User: The target is shikimate kinase from Atopobacter sp. AH10.

Target sequence: MSMESNKSRSKKENQPLVNIILIGLPGSGKTSLGEALAQKLGFSFKDSDRVIEEESGQTIPSLFEKGESYFRRIESQVLIKLSRERGIVLATGGGAVLRAENMHHLKNSGKVIWIDRPLEKIKEDLDPSHRPLLAKNLQKLDQLDLNRRPLYEGYADHHYINSGNFDQALAELSKLAENLLP

Starting minibinder: SEMLDFFFSFLETILDIVKNIDDEEERKREIRELYEIYYRYFLRRYGKKGDPEAKRIAALMAELYRKFVGDDE

Backbone model:
Amino acid sequence: MSMESNKSRSKKENQPLVNIILIGLPGSGKTSLGEALAQKLGFSFKDSDRVIEEESGQTIPSLFEKGESYFRRIESQVLIKLSRERGIVLATGGGAVLRAENMHHLKNSGKVIWIDRPLEKIKEDLDPSHRPLLAKNLQKLDQLDLNRRPLYEGYADHHYINSGNFDQALAELSKLAENLLP
Amino acid sequence: SEMLDFFFSFLETILDIVKNIDDEEERKREIRELYEIYYRYFLRRYGKKGDPEAKRIAALMAELYRKFVGDDE
């Protein structure tokens, strides 16, 4: 049996599908909304942090213990490789925007959507029974927002405010994504 | 102030680039894009005419940029 039929099918769909790239803070809904969105669009779903852990054989915290520059080099390699795929919804780590090189490749591969979940909504999703342990984490989230909001805004092709429930966000994001596709 | 906090956020992000990127030309490219994004954002939020604090912060941002990217004739 010839392998040509498999290549022909891939080549027959050769209008390159654009990718949908999701950026935003931790807790903004990139992974959960991204996975559901990919299913609705018939796209594959990828999460760059998962790919980093799978390919390195290490957790993200373990990679950071070796040094942030070490992690960022691996992250860039993974993001650039993923940007060569087509027809994916890609959920990125919150720090992907820290390197312009990442974003140039991702923007060339598709449309970047900033999932902007208001901080108060992210904080509402936290477990109230751990409030004393969360005080330091809440300060870090405020600082991350301050430091990264200019980058999210600067790189995004589209800004989506995720202030509602999951079903509402998925419906609105699906409509936005469908309008972005050729 | 809020503008001074923004400036220190910009500085902190530049220092992260310097810490984590050894190659000089790569570092300069990253800082150049960072500056353009942060400066545009700053002007949208704080760029009121005649605000001396905004003018001072913008000048500090430009000076910091020149320090790390070098002379722009």

All structures and outcomes here are computed, not measured.

If the binder carries E12->L and I37->T, does its binding get stronger?

Expert: No, it is predicted to weaken greatly. L12 cannot make E12's hydrogen bond to target N147. On helix 2, I37 rests against target L151 and Y155, whereas the smaller, more polar threonine reaches only L151. Binder E33 also loses Y155. Either replacement could be responsible.

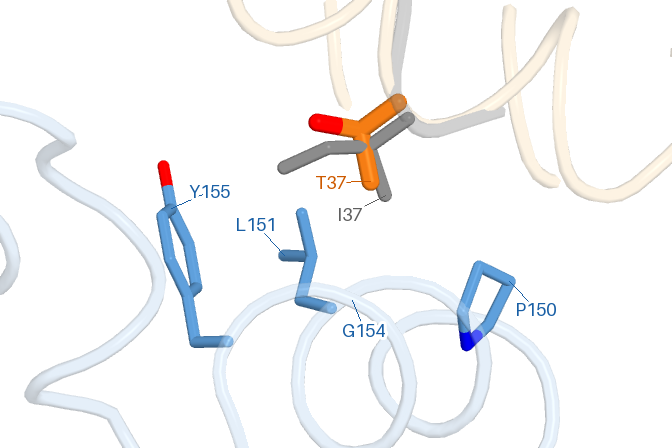
I37->T near target L151 and Y155, with the old side chain gray, the new one orange and target residues blue. Throughout, dashed lines are the polar contacts of just the one model drawn; the discussion ignores those that don't recur across predictions.

User: Tell me whether S9->G with E33->R affects binding.

Expert: It seems to: predicted binding falls sharply. S9 lies against target L146 and N147 and hydrogen-bonds to the latter; glycine only grazes N147 and may destabilize helix 1. E33 contacts target A100 and Y155, while arginine just brushes A100.

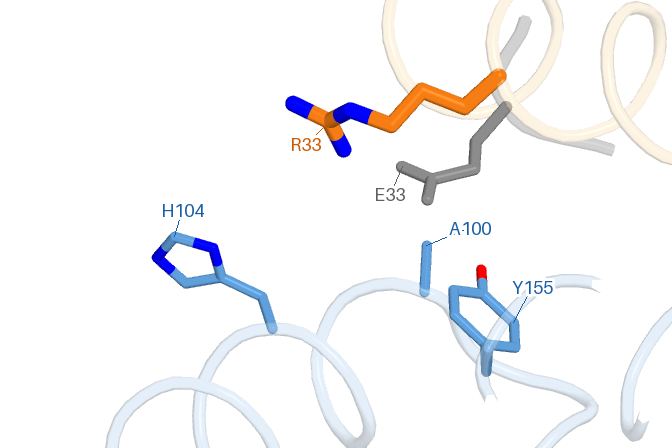
E33->R near target A100, H104 and Y155.

User: Is E33->Q with I37->R an improvement or a regression?

Expert: A large predicted regression. The variant has no reliable placement on the target, so its contacts cannot be read. One possibility is that charged arginine fits poorly where I37 meets the hydrophobic surface of target L151 and Y155.

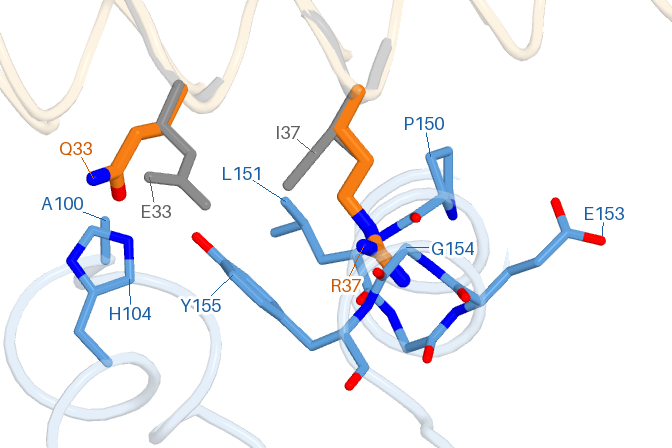
I37->R and E33->Q, laid onto the earlier design's pose, near target A100, L151 and Y155.

User: Is binding lost with E33->L and R44->K?

Expert: Yes, modelled binding declines. Leucine keeps target A100 but loses Y155, while lysine preserves the salt bridge to target E153. The missing contact may matter, though this step doesn't separate the replacements.

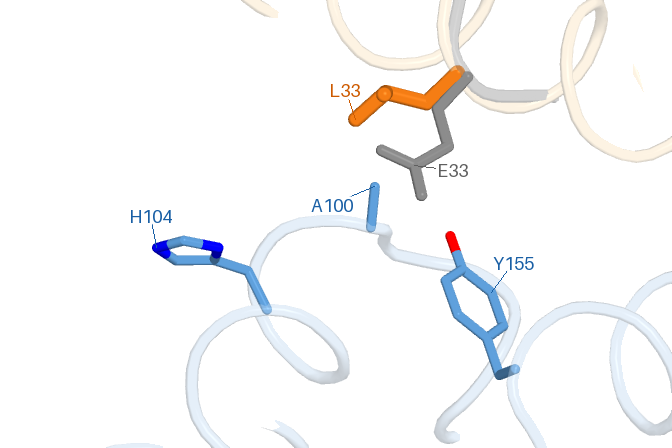
E33->L beside target A100, H104 and Y155.

User: Would you expect I21->P and E30->Q to loosen the binder's hold?

Expert: Yes, the predicted hold loosens greatly. Loop residue I21 leans on target R99, which proline doesn't. E30 touches target R99 and A100 and hydrogen-bonds to the backbone of A100 and E101; glutamine retains only the A100 packing. Binder N20 also leaves target S69. A carboxylate suits backbone NH groups, but a reshaped loop could equally explain the loss.

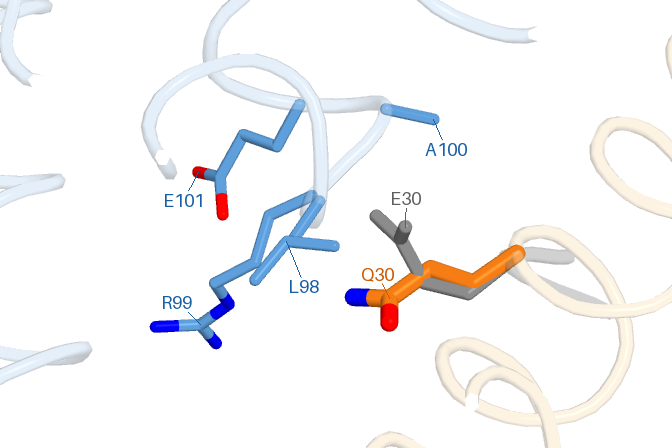
E30->Q beside target R99, A100 and E101.

User: Do S9->I and I21->L leave binding unchanged?

Expert: Yes, essentially unchanged in the prediction. I9 still fits against target L146 and N147, and L21 against R99. Binder positions 9 and 12 both lose their hydrogen bonds to N147, suggesting these are dispensable or offset by packing. The starting sequence remains the working design.

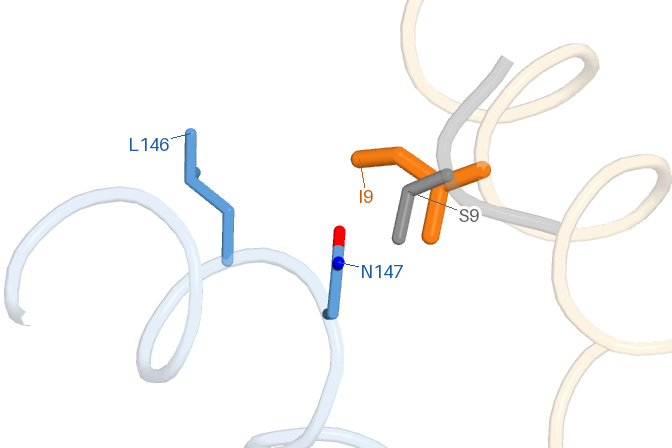
S9->I beside target L146 and N147.

User: With E33->A and Y38->W, does binding get stronger?

Expert: No, it is expected to stay about the same, so neither is kept. Y38 lies on target P150 and L151 and hydrogen-bonds to the N147 backbone; tryptophan instead packs against N147 and P150. A33 only skims target A100 and Y155, while binder E26 gains a salt bridge to target R73, perhaps compensating.

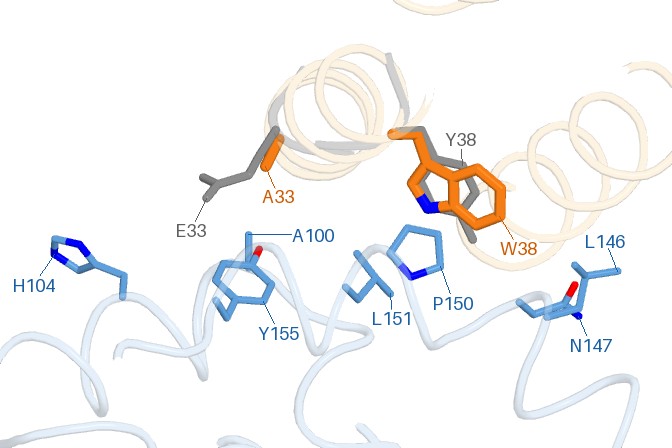
Y38->W and E33->A near target A100, N147, P150 and Y155.

User: Tell me whether S9->A with A54->T affects binding.

Expert: It seems to: predicted binding improves, and both enter the working design. Alanine gives up serine's hydrogen bond but stays against target L146 and N147, and binder F6 gains contact with target P150. Alanine's preference for helices may help. Position 54, on helix 3, has no lasting target contact before or after, though an indirect contribution is possible.

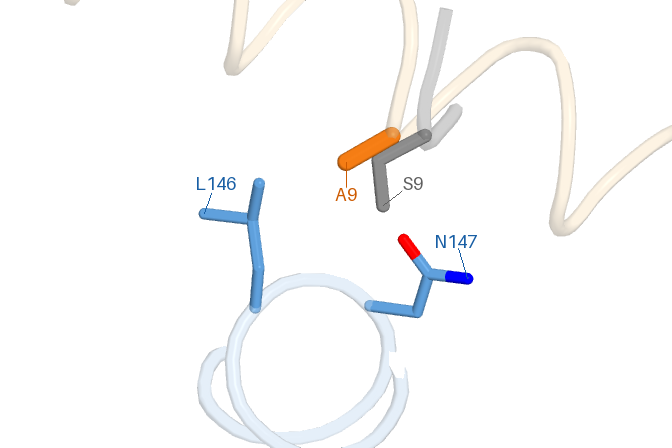
S9->A beside target L146 and N147.

User: Is D5->S with Y38->I an improvement or a regression over the working design?

Expert: A regression, by prediction. I38 keeps target L151 but loses P150 and the bond to the N147 backbone. Binder I37 also loses P150, and binder E33 a hydrogen bond to target Y155. Position 5 only grazes target L146 either way, making the missing ring the likelier cause.

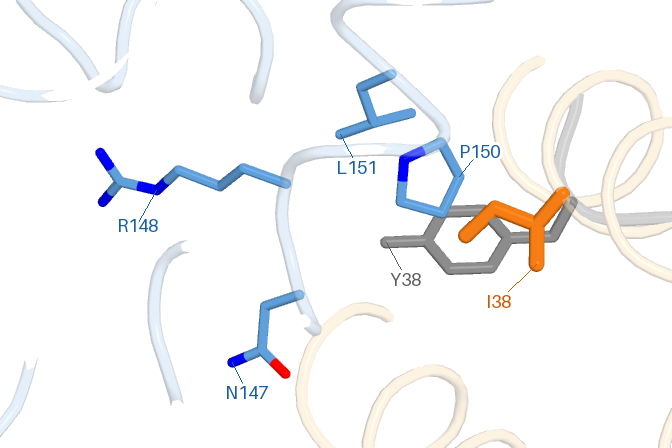
Y38->I near target N147, P150 and L151.

User: Is binding lost with T13->N and Y38->F?

Expert: No, the prediction shows a gain, and both are carried forward. Phenylalanine keeps the ring on target P150 and L151 but lacks the hydroxyl that bonds to the N147 backbone. N13 now bonds to that backbone, where threonine scarcely reaches N147. The pair may divide tyrosine's two jobs, though neither replacement is tested alone. The gain comes despite binder F6 leaving P150 and E33 losing some contacts.

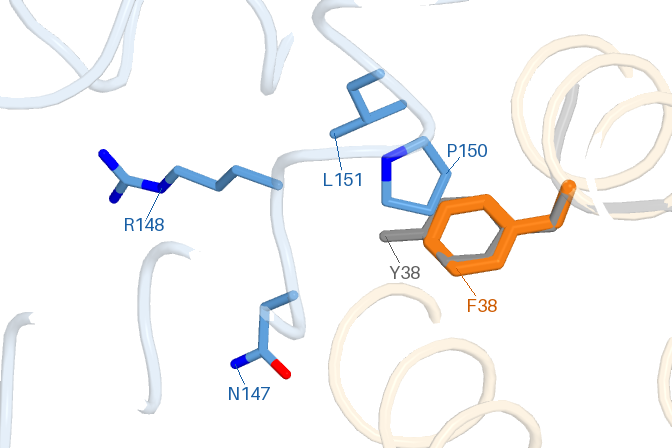
Y38->F near target N147, P150 and L151.

User: Would you expect F6->N and A9->P to loosen the hold?

Expert: Yes, the modelled hold loosens severely. P9 loses target L146 and N147, and N6 loses a faint touch on P150. Hydrogen bonds from binder E12 to target N147 and from binder N20 to target S69 also vanish. Such scattered losses suggest that proline distorts helix 1.

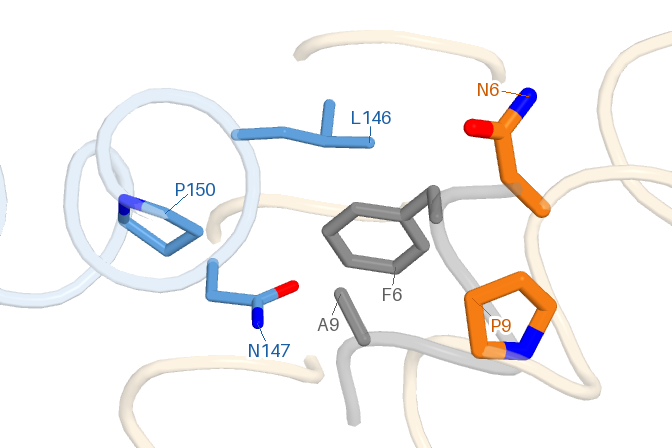
A9->P and F6->N near target L146, N147 and P150.

User: Do N13->A and F38->Y leave binding unchanged?

Expert: No, computed binding goes down. Alanine loses the bond to the target's N147 backbone, while tyrosine restores its own and stays on P150 and L151. This suggests that the N13 and F38 pairing serves this patch better than tyrosine doing both jobs.

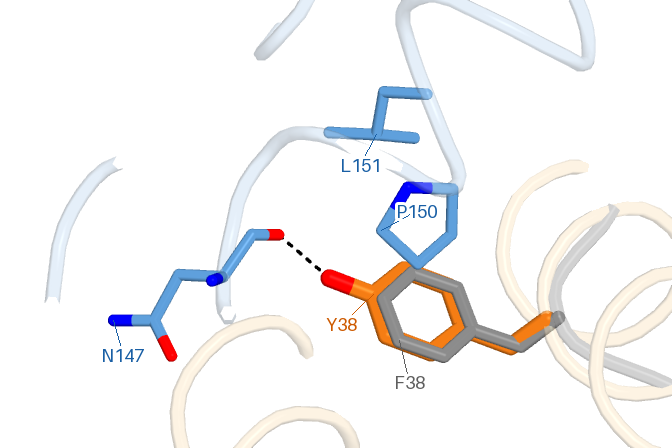
F38->Y beside target N147, P150 and L151.

User: If the binder carries E33->V and F38->W, does it bind more strongly?

Expert: No, predicted binding stays about level, and neither is adopted. Valine keeps target A100 and Y155 without E33's hydrogen bond to target H104. Tryptophan trades target L151 for N147 and retains P150, so a larger ring again seems tolerated.

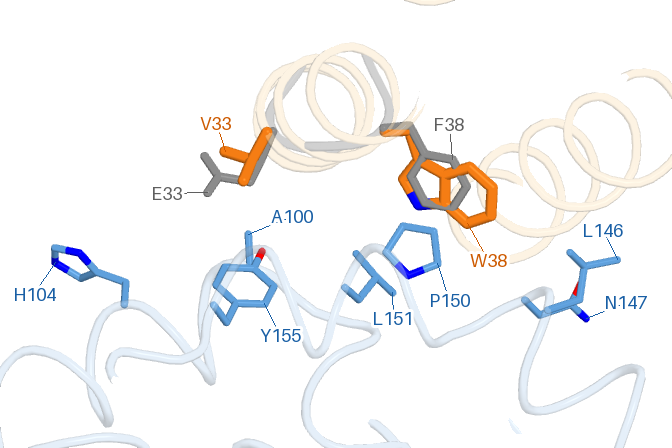
F38->W and E33->V near target A100, N147, P150 and Y155.

User: Tell me whether E12->D with G50->Y affects binding.

Expert: It doesn't appear to in the prediction, so the working design stands. The shorter aspartate still hydrogen-bonds to target N147, and binder loop position 50 makes no consistent target contact as either residue.

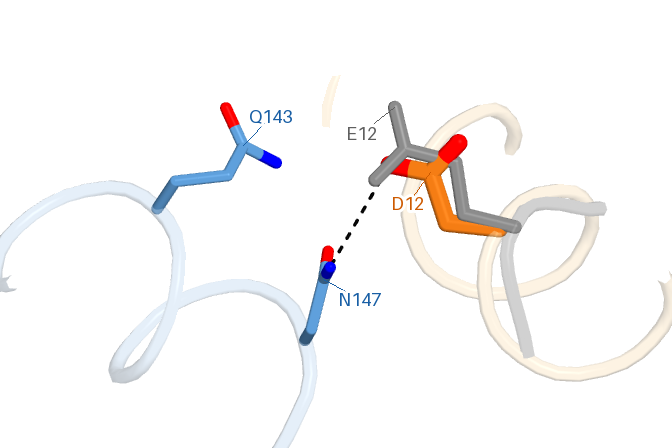
E12->D beside target Q143 and N147.

User: Is E26->H with E33->V an improvement or a regression?

Expert: Neither; it is predicted to perform on par and isn't kept. Histidine turns a like-charge approach to target E101 into a hydrogen bond, but binder E30 now sits near E101, possibly cancelling the benefit. V33 again holds target A100 and Y155 without bonding to H104.

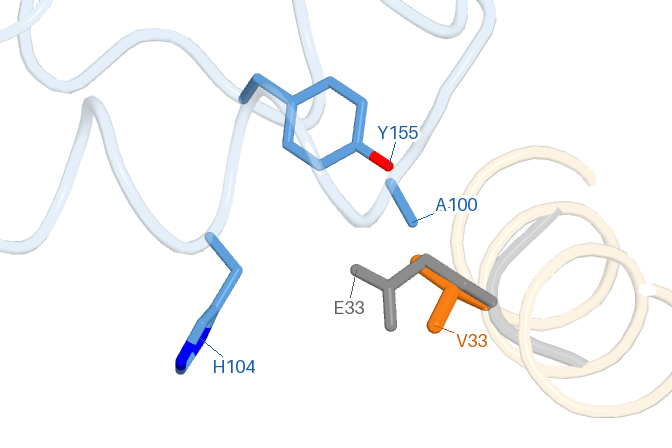
E33->V beside target A100, H104 and Y155.

User: Is binding lost with D5->I and A9->D?

Expert: Yes, predicted binding declines. D9 still meets target L146 and N147, I5 loses a marginal touch on L146, and binder E33 loses its bond to target H104. These contacts explain little; aspartate may be costly because it favors helices less and puts a charge against leucine.

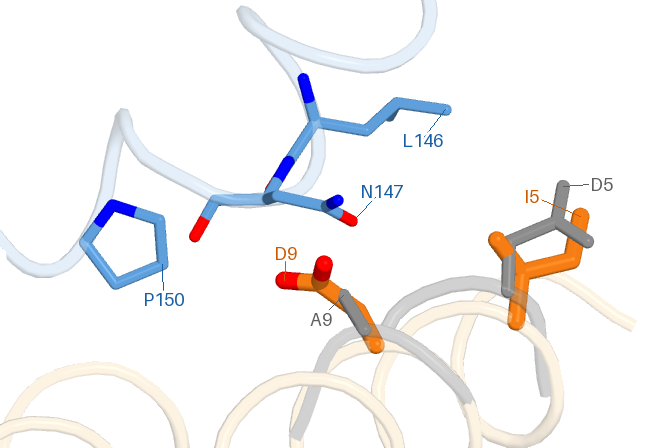
A9->D and D5->I near target L146, N147 and P150.

User: Would you expect D5->E and N20->M to loosen the hold?

Expert: No, the computed hold is about the same, and neither is retained. N20 touches target E68 and S69 and bonds to the S69 backbone; methionine lies against target R72 and R99 instead. Binder E26 and E30 gain salt bridges to R99, perhaps balancing the exchange. Position 5 still just brushes target L146.

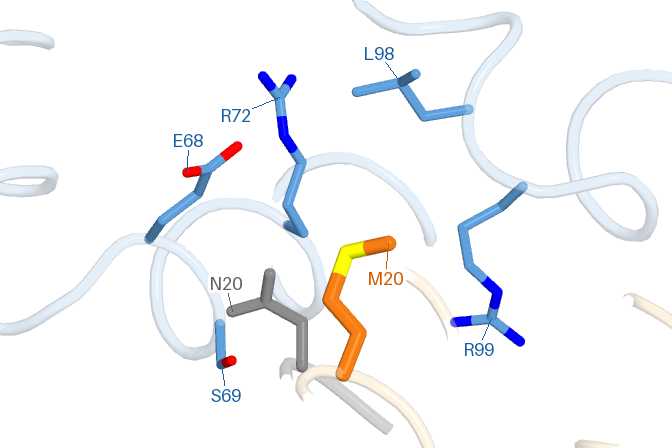
N20->M among target E68, S69, R72 and R99.

User: Do D5->L and F38->I leave binding unchanged?

Expert: No, predicted binding drops. I38 keeps target P150 but loses L151, and binder E33 slips off target Y155. Position 5 remains marginal at target L146. In both steps with isoleucine at 38, it covers only half of the P150 and L151 pair, which points to a need for a broad ring.

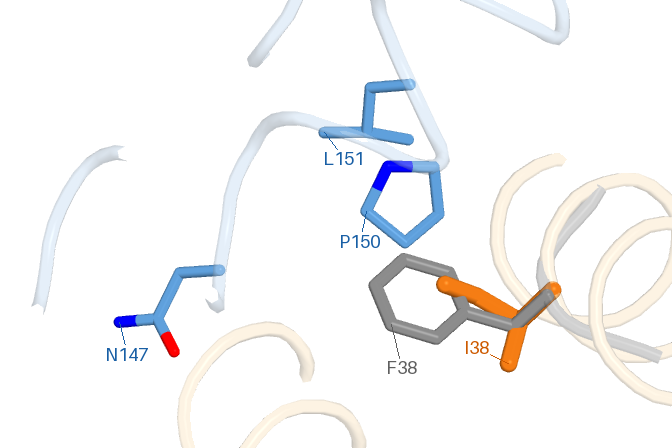
F38->I beside target N147, P150 and L151.

User: Which design comes out best, and what does this target want?

Expert: The best predicted binder carries S9->A, T13->N, Y38->F and A54->T, and its interface is modelled with confidence.

Final sequence: SEMLDFFFAFLENILDIVKNIDDEEERKREIRELYEIFYRYFLRRYGKKGDPETKRIAALMAELYRKFVGDDE

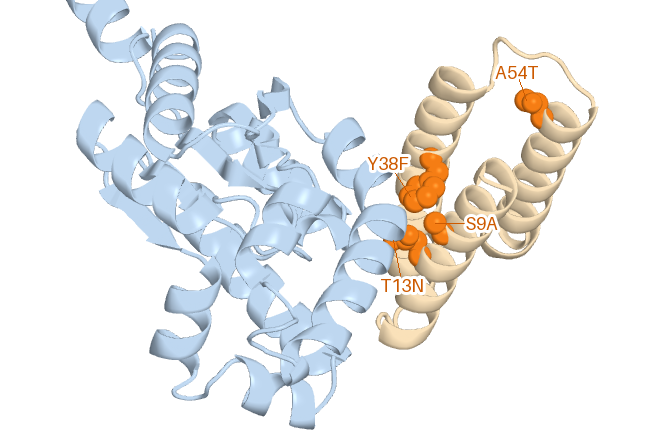
The final complex, with the target pale blue, the binder pale orange and side chains that differ from the start as orange spheres.

On binder helix 2, the predictions favor hydrophobic I37 against target L151 and Y155, and an aromatic ring at 38 over target P150, best as phenylalanine paired with N13 bonding to the target's N147 backbone. Binder Y41, never varied, lies along target R149, P150 and E153, and a positive side chain at 44 pairs with E153.

On helix 1, they favor alanine at 9 against target L146 and N147, with serine and isoleucine also workable. Around target R99 to E101, they favor an aliphatic residue at binder position 21 and glutamate at 30 to bond with the backbone. Binder positions 12, 20, 26 and 33 tolerate some replacements.

Because replacements come in pairs, individual preferences are inferred. With that caution, the predictions favor avoiding glycine, proline or aspartate at 9, proline at 21 together with glutamine at 30, threonine or arginine at 37, and isoleucine at 38.